# Shaping a minibinder for tubulin-specific chaperone A

The target is tubulin-specific chaperone A from Trichonephila, possibly a single domain of it: MNQLIMTSKSPRRTPTPPPLPPCEQLQLNKAELSKMVTFRKHKLACIQELQAMPDHHPEDPFYARAAAELQEIEETIQIAVSDMTLPPPL

The starting binder has 63 residues: DKELREELIKIFEEISKITFSNSELASIFEPIISYFFKRLKKLNSKQLRRIIKLFEKIIEEFN

Backbone model:
Amino acid sequence: MNQLIMTSKSPRRTPTPPPLPPCEQLQLNKAELSKMVTFRKHKLACIQELQAMPDHHPEDPFYARAAAELQEIEETIQIAVSDMTLPPPL
Amino acid sequence: DKELREELIKIFEEISKITFSNSELASIFEPIISYFFKRLKKLNSKQLRRIIKLFEKIIEEFN
């Protein structure tokens, strides 16, 4: 007899999500993911050529920034993969 | 090698046209292109050929 509180599920905070049509956005996300994977491949190859230069050293600020940019691409890919593999939200 | 360096400069110009119309591509590759461009005279022929092939593949994939 006591139906105590139904706390609703942990609600997503009310920041307005981007206005995205669900099916069309998923197709766009798949195409964008494929493009980002291709960007990653070519960016890594560019960084490998930086590493092959005779005056390369690991503490070069330009190399460090390029590696950080590759890491950002990696993280963007992981987020995009996560978004596509989430359980159906609705 | 001067001829290879001139070929690479032409490839960078082609990429600049592609990246002008695609800001994501620009943000990813323009810093690397600028770095190689500044160091163009330090690249030997073997490195020049490898970099030329690399950016030719990028152009083909995104053109």
């Amino acid at each position: 007899m006591n139906q105590l509180i139904m706390t609703s599920k942990s609600p997503r905070r009310t920041p307005t999500p981007p206005p995205l049509p669900p099916c069309e956005q998923l197709q766009l996300n798949k195409a964008e993911l494929s493009k980002m994977v291709t960007f990653r491949k070519h960016k890594l190859a560019c960084i490998q050529e930086l590493q092959a230069m005779p005056d390369h050293h690991p503490e070069d600020p330009f190399y460090a920034r390029a590696a950080a940019e590759l890491q950002e691409i990696e993280e963007t890919i992981q987020i995009a993969v996560s978004d596509m593999t989430l359980p159906p939200p609705l | 090698d001067k001829e290879l360096r001139e070929e690479l400069i032409k490839i960078f110009e082609e990429i600049s046209k592609i990246t002008f119309s695609n800001s994501e591509l620009a943000s990813i590759f323009e810093p690397i292109i600028s770095y190689f461009f500044k160091r163009l005279k330090k690249l030997n022929s073997k490195q020049l050929r490898r970099i030329i092939k690399l950016f030719e593949k990028i152009i083909e994939e995104f053109n």

The site is a helical stretch of the target around Phe39, His42, Cys46, Glu49 and Leu50, together with nearby loop residues such as Met53. The binder meets it mainly through its second and third helices. All structures and binding outcomes here are computed, not measured.

Mutations are always in the binder, and each mutant is built on and compared with the best design so far.

## Does Phe29Ile + Arg39Lys + Leu54Phe leave predicted affinity intact?

No, predicted affinity drops. Binder Phe29 originally rests against target Phe39, His42, Lys43 and Cys46, Arg39 pairs with target Asp55, and Leu54 touches target Ala45 and Cys46. The mutant has no reliable placement, so its contacts are unknown. Losing the broad ring at 29 is one possible cause.

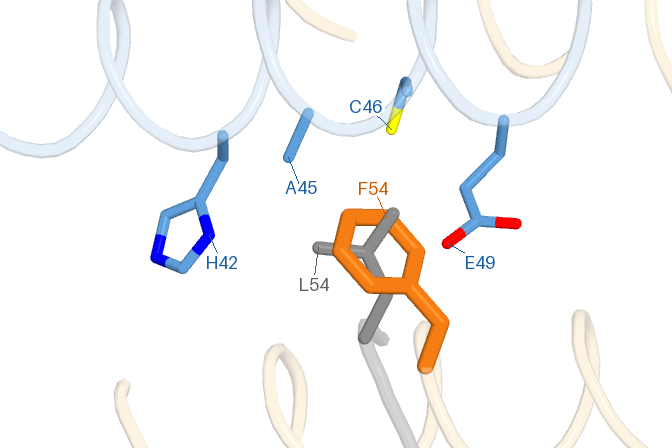
Binder Leu54Phe near target Ala45 and Cys46, with the old side chain gray, the new one orange and target residues blue. The close-ups each come from a single predicted structure, whose polar contacts are dashed; only those that persist from model to model count as bonds in the text.

## Does Tyr35Trp + Gln47Arg + Arg50His hurt or help predicted binding?

It hurts, and the modelled docking becomes uncertain. Binder Tyr35 lies on target Leu50 and Phe62, where tryptophan may be too bulky. Shorter, mostly neutral histidine is also unlikely to reproduce Arg50's salt bridge to target Glu49. Gln47 only grazes the target.

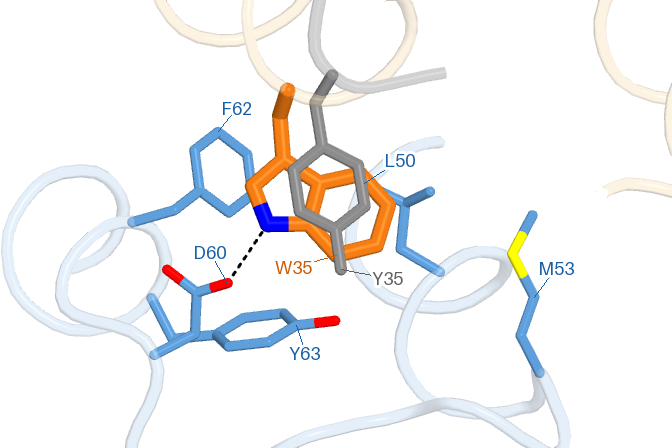
Binder Tyr35Trp beside target Leu50, Met53 and Phe62.

## What is the call on Glu24Asp + Phe62Asn: keep, cut or indifferent?

Cut; predicted binding worsens, with no dependable pose. Aspartate retains the negative charge that binder position 24 holds near target Glu32. The likelier problem is small, polar asparagine replacing the ring that covers target Thr38 and Phe39.

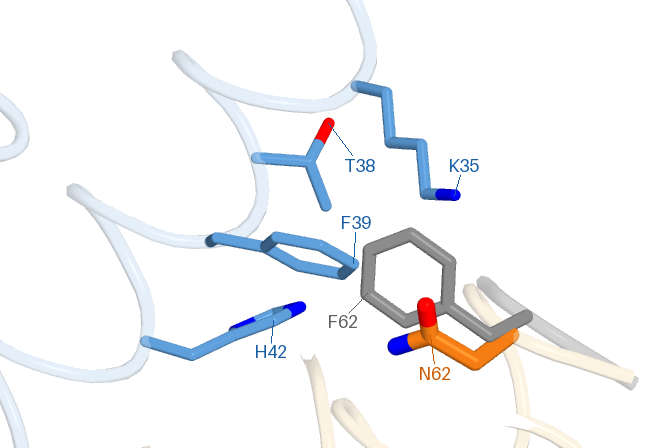
Binder Phe62Asn beside target Thr38 and Phe39.

## Does Phe36Thr + Phe55His raise, lower or preserve predicted binding?

It lowers predicted binding. Binder Phe36 leans on target Glu49 and Leu50, and Phe55 on target Cys46. Both replacements are more polar and plausibly weaken this hydrophobic patch, though the model cannot settle where the mutant sits.

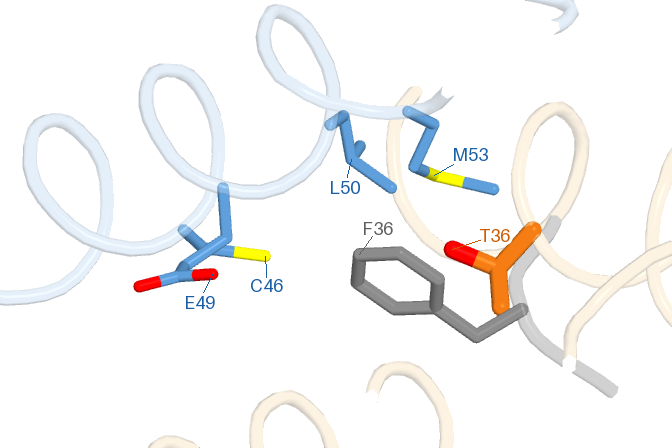
Binder Phe36Thr near target Glu49 and Leu50.

## Does predicted affinity survive Ile28Gln + Phe29Tyr?

Yes, it is about the same, and the starting design stays. Binder Gln28 keeps isoleucine's contact with target Phe39 but lets go of Lys43 and Ile73. Tyr29 still touches target Phe39 and His42, trading Lys43 and Cys46 for a hydrogen bond to the Phe39 backbone. That bond may offset the losses, which include binder Glu61's hydrogen bond to target His42.

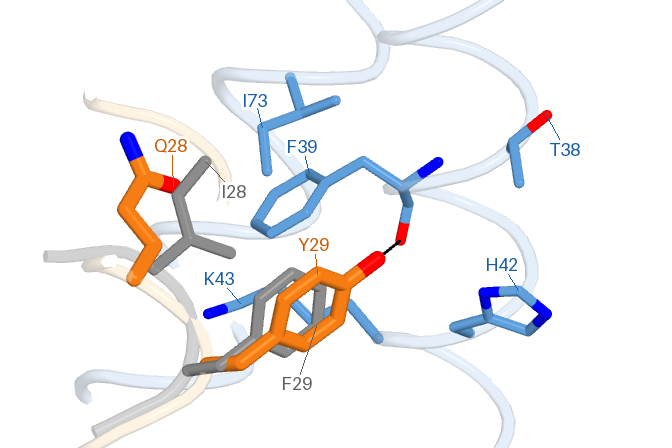
Binder Phe29Tyr + Ile28Gln near target Phe39, His42 and Lys43, with the old binder laid onto the new pose.

## Is Leu54Lys + Phe62Tyr expected to hurt or help binding?

It is expected to hurt, and no convincing complex emerges. Lysine puts a charge where binder Leu54 meets the small, nonpolar target residues Ala45 and Cys46. Tyrosine adds a hydroxyl to the ring facing target Thr38 and Phe39. Either could be costly to bury.

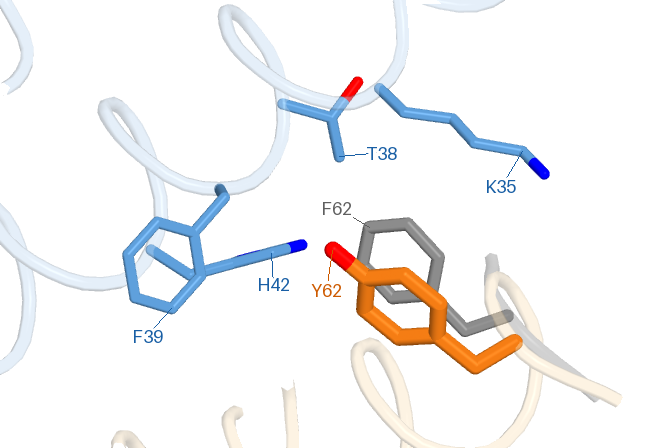
Binder Phe62Tyr beside target Thr38 and Phe39.

## Keep, cut or indifferent on Ile28Gln + Ile32Ala?

Keep; predicted binding improves greatly, making this the best design so far. Binder Gln28 holds target Phe39 and the backbone hydrogen bond to Lys43. Ala32 touches only target Cys46, where isoleucine also reached Lys43 and Phe62.

Nearby, binder Glu30 gains a salt bridge to target Arg65 and Pro31 meets target Arg65 and Ala66, while Leu25 leaves target Phe39. Less bulk at 32 may let the second helix seat better, but alanine is never tested without Gln28.

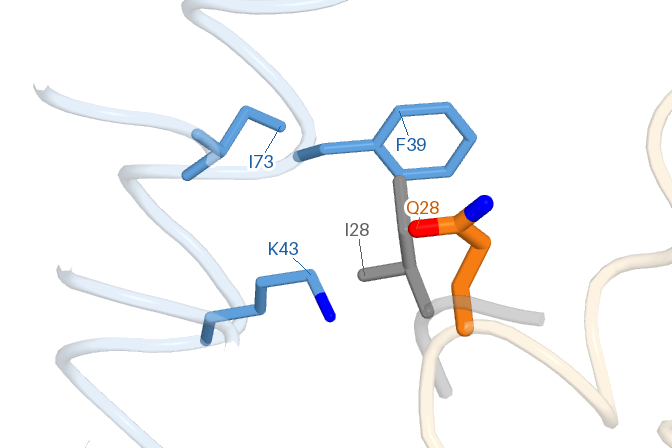
Binder Ile28Gln near target Phe39, Lys43 and Ile73.

## Does Tyr35Met + Arg39Lys + Glu61His raise, lower or preserve predicted binding?

It lowers it sharply, leaving no trustworthy pose. Binder Tyr35 now spans target Leu50, Met53, Asp60, Phe62 and Tyr63 and hydrogen-bonds to His56, a role methionine can hardly fill. Lysine may alter Arg39's salt bridges to target Asp55 and Asp60, and histidine removes the charge that pairs Glu61 with target Lys41.

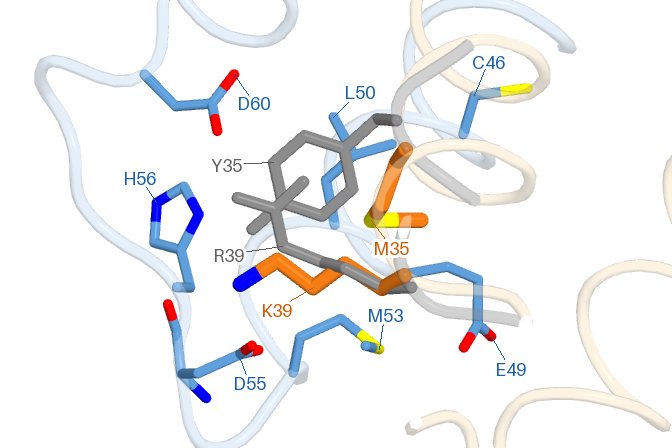
Binder Tyr35Met + Arg39Lys near target Leu50, Met53, Asp55 and Asp60, with the mutant laid onto the earlier pose.

## Does Ser23Gly + Glu30Ala + Pro31Leu leave predicted affinity intact?

No, predicted affinity falls. Binder Ala30 loses the salt bridge to target Arg65. Leu31 keeps target Arg65 and Glu69 but swaps Ala66 for Phe62, and binder Tyr35 parts from target His56 and Tyr63. Position 23 stays off the interface, though glycine may loosen its helix.

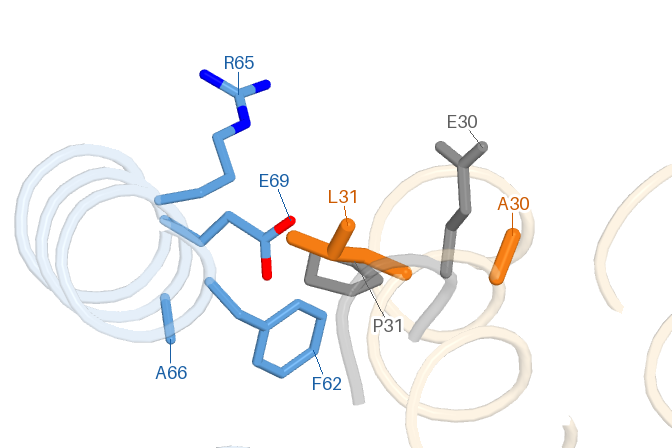
Binder Pro31Leu + Glu30Ala near target Phe62, Arg65, Ala66 and Glu69.

## Does Phe36Leu + Arg50Lys + Leu54Ile hurt or help predicted binding?

It hurts badly, and the computed pose is no longer credible. These conservative swaps all fall on one patch: binder Phe36 on target Glu49 and Leu50, Arg50 paired with Glu49, and Leu54 on Ala45 and Cys46. Side-chain shape seems to matter here even when charge and hydrophobicity are retained.

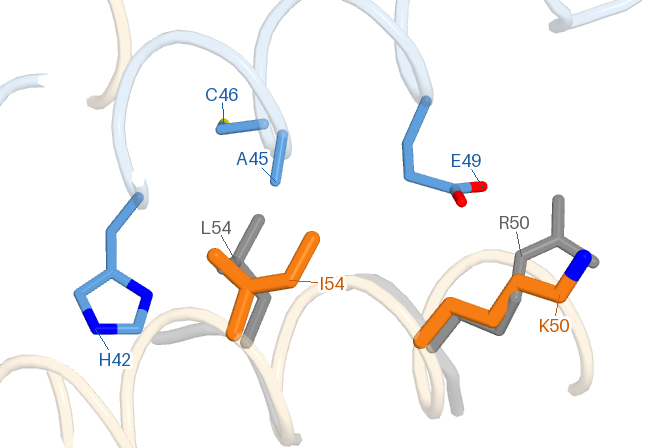
Binder Leu54Ile + Arg50Lys near target Ala45, Cys46 and Glu49.

## What is the call on Tyr35Arg + Phe55Leu + Ile58Leu?

Cut; predicted binding is far worse, and the new contacts cannot be read. Arginine brings a charge to binder Tyr35's largely hydrophobic seat on target Leu50 and Phe62. The leucines reshape the side chains facing target Cys46 and His42, which may add to the loss.

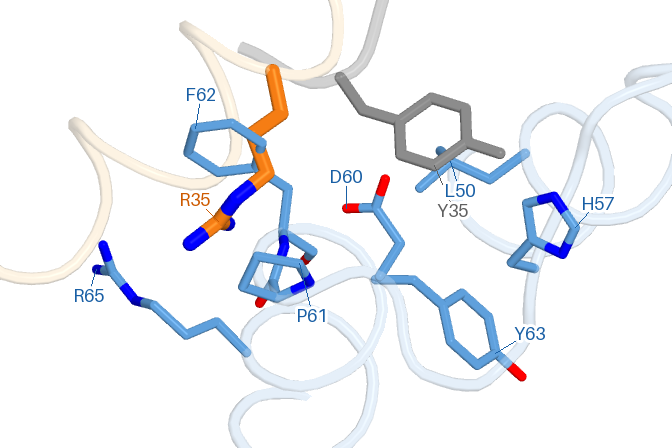
Binder Tyr35Arg near target Leu50, Asp60 and Phe62, with the mutant laid onto the earlier pose.

## Does Ser21Lys + Ile51Leu + Phe62Val raise, lower or preserve predicted binding?

It lowers it steeply, with docking left unresolved. Valine is probably too short to replace binder Phe62 on target Thr38 and Phe39. Lys21 could also repel target Lys35, which serine merely brushes, and Leu51 changes the branching next to target Glu49.

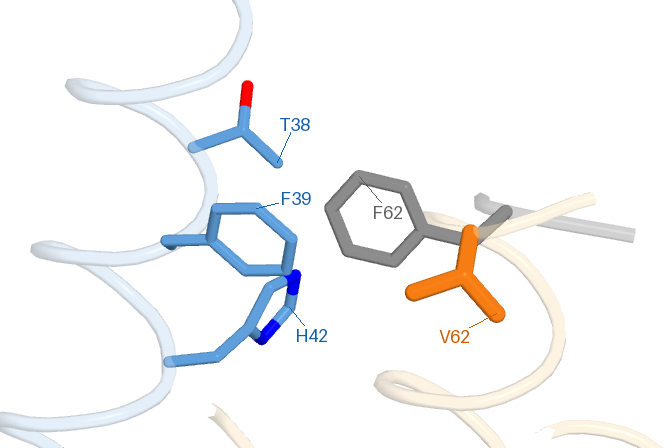
Binder Phe62Val near target Thr38, Phe39 and His42, with the mutant laid onto the earlier pose.

## Does predicted affinity hold up under Ala32Ser + Gln47Lys + Arg50Gln?

No, it drops a long way, and the binder finds no firm position. Neutral glutamine cannot reproduce binder Arg50's salt bridge to target Glu49, and serine adds polarity against target Cys46. Gln47 only skims target Ala52, Met53 and Pro54, so its replacement is a weaker suspect.

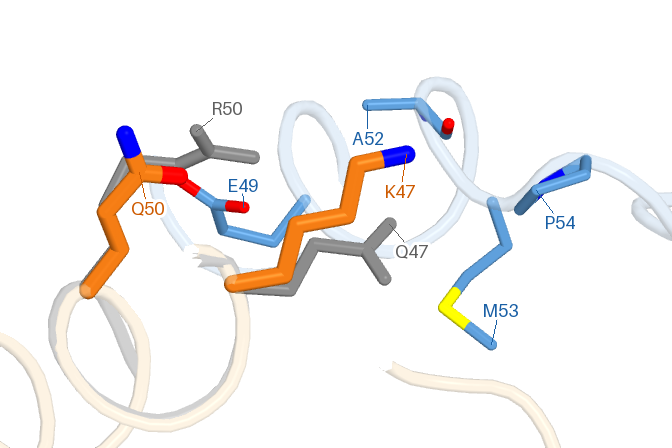
Binder Gln47Lys + Arg50Gln near target Glu49, Met53 and Pro54, with the mutant laid onto the earlier pose.

## Is Asn22Asp + Lys38Ile + Lys57Asp expected to hurt or help binding?

It is expected to help, and all three mutations carry forward. Binder Ile38 touches target Phe62 as lysine did, perhaps giving the ring a better nonpolar partner. Asp57 newly grazes target His42, while Asp22 makes no lasting contact. The gain comes despite binder Tyr35 losing its hydrogen bond to target His56 and Arg39 leaving target Met53.

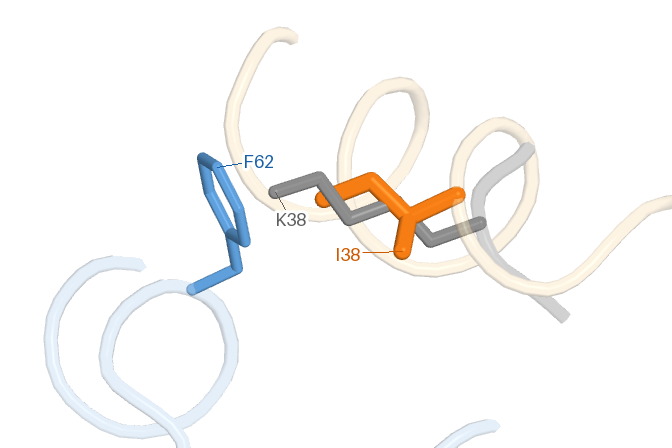
Binder Lys38Ile beside target Phe62.

## Keep, cut or indifferent on Ser21Glu + Tyr35Gln + Glu61Gln?

Cut; predicted binding worsens greatly, and the pose becomes unreliable. Binder position 35 loses its ring on target Leu50 and Phe62, and position 61 loses the charge that pairs with target Lys41. Both plausibly matter more than Ser21, which sits at the fringe near target Lys35.

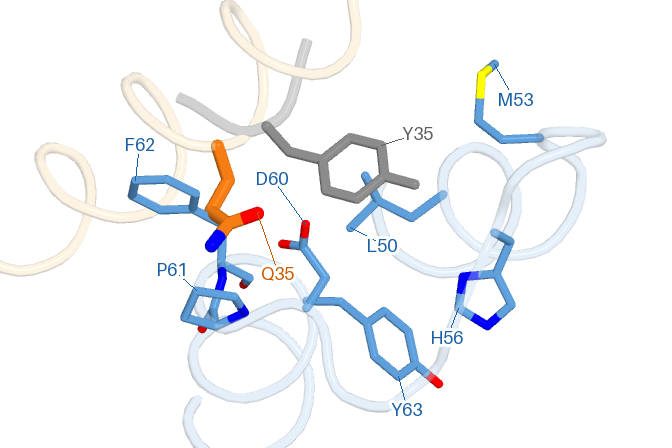
Binder Tyr35Gln near target Leu50, Met53 and Phe62, with the mutant laid onto the earlier pose.

## Does Phe12Ile + Leu54Phe + Glu61Asp raise, lower or preserve predicted binding?

It raises it, and this becomes the best design so far. Binder Phe54 stays on target Ala45 and Cys46, perhaps covering them more fully, but no longer touches Glu49. The first mutant also carried this ring, so its setback may reflect the other mutations or the different background.

Binder Asp61 retains the salt bridge to target Lys41 and the hydrogen bond to His42, and Ile12 stays off the interface. Elsewhere, binder Glu24 gains a salt bridge to target Lys35, though it nears the like-charged Glu32. Binder Phe20 leaves target Lys35 and Phe39, and Gln28 loses its backbone hydrogen bond. No single mutation can claim the gain.

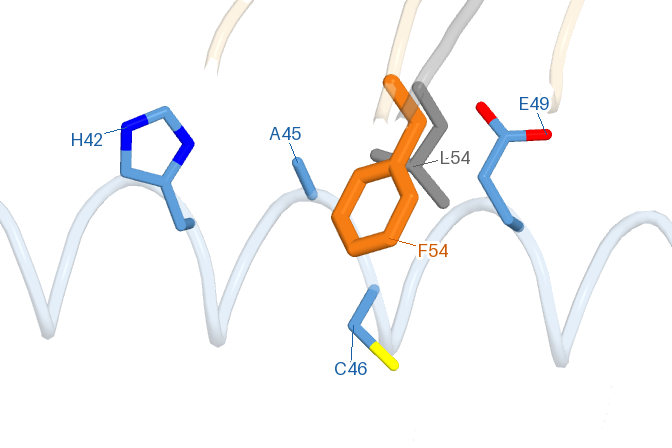
Binder Leu54Phe near target Ala45, Cys46 and Glu49.

## Does Ser21Asp + Ser34Asp + Asn63Gln leave predicted affinity intact?

Yes, it is essentially unchanged, and the mutations are not adopted. None of these binder positions steadily touches the target before or after, which probably explains the tolerance.

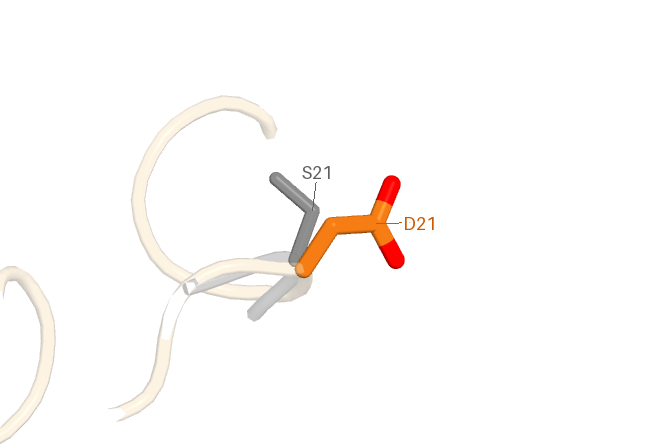
Binder Ser21Asp, with no target residue close enough to draw.

## Does Leu40Ile + Ser45Ala hurt or help predicted binding?

Neither, so the best design so far stands. These mild changes in the binder's second and third helices make no lasting target contact, and neither do the residues they replace.

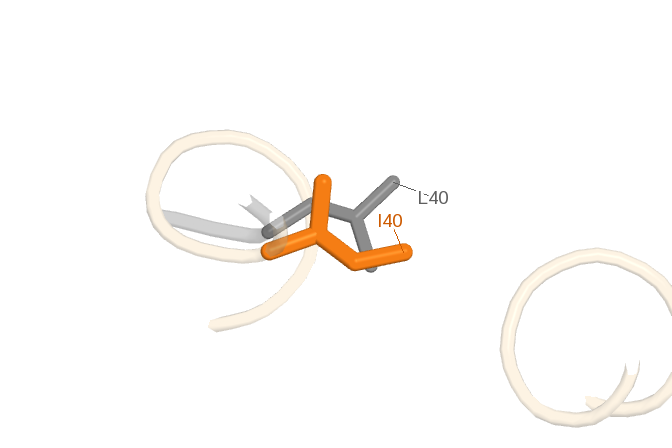
Binder Leu40Ile, with no target residue within drawing range.

## Which design comes out on top?

The best overall carries Phe12Ile + Asn22Asp + Ile28Gln + Ile32Ala + Lys38Ile + Leu54Phe + Lys57Asp + Glu61Asp. It is predicted to bind far better than the start, with a confidently modelled interface.

Its sequence is: DKELREELIKIIEEISKITFSDSELASQFEPAISYFFIRLKKLNSKQLRRIIKFFEDIIEDFN

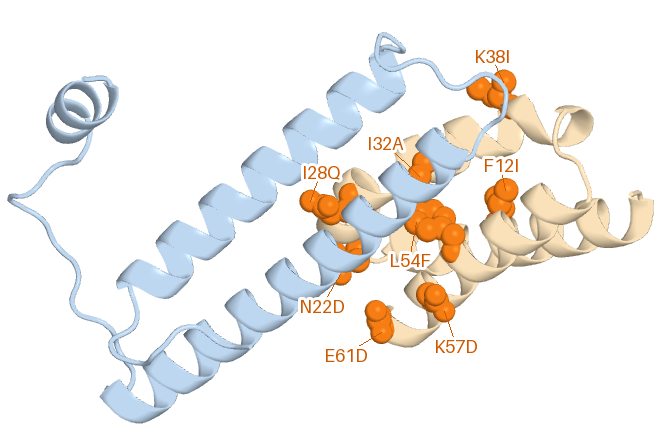
The final complex, with the target pale blue, the binder pale orange and the side chains that differ from the start as orange spheres.

## What does this target want from a binder?

The predictions favor aromatic rings along the site: binder Phe29 on target Phe39 and His42, Phe62 on Thr38 and Phe39, Tyr35 on Leu50 and Phe62, and Phe54 on Ala45 and Cys46, where leucine also serves. Charged anchors accompany them, with binder Arg50 against target Glu49, an acid at 61 against Lys41 and His42, and Glu24 against Lys35. Small alanine at binder position 32, paired with Gln28, is also favored.

The predictions discourage replacing binder Tyr35, Phe36, Arg50, Phe55 or Phe62, or removing the acid at 61, since every mutant that does so fares worse. Those mutations always come in groups, so individual blame remains an inference. Positions clear of the target, such as binder 34, 40, 45 and 63, appear to tolerate modest changes.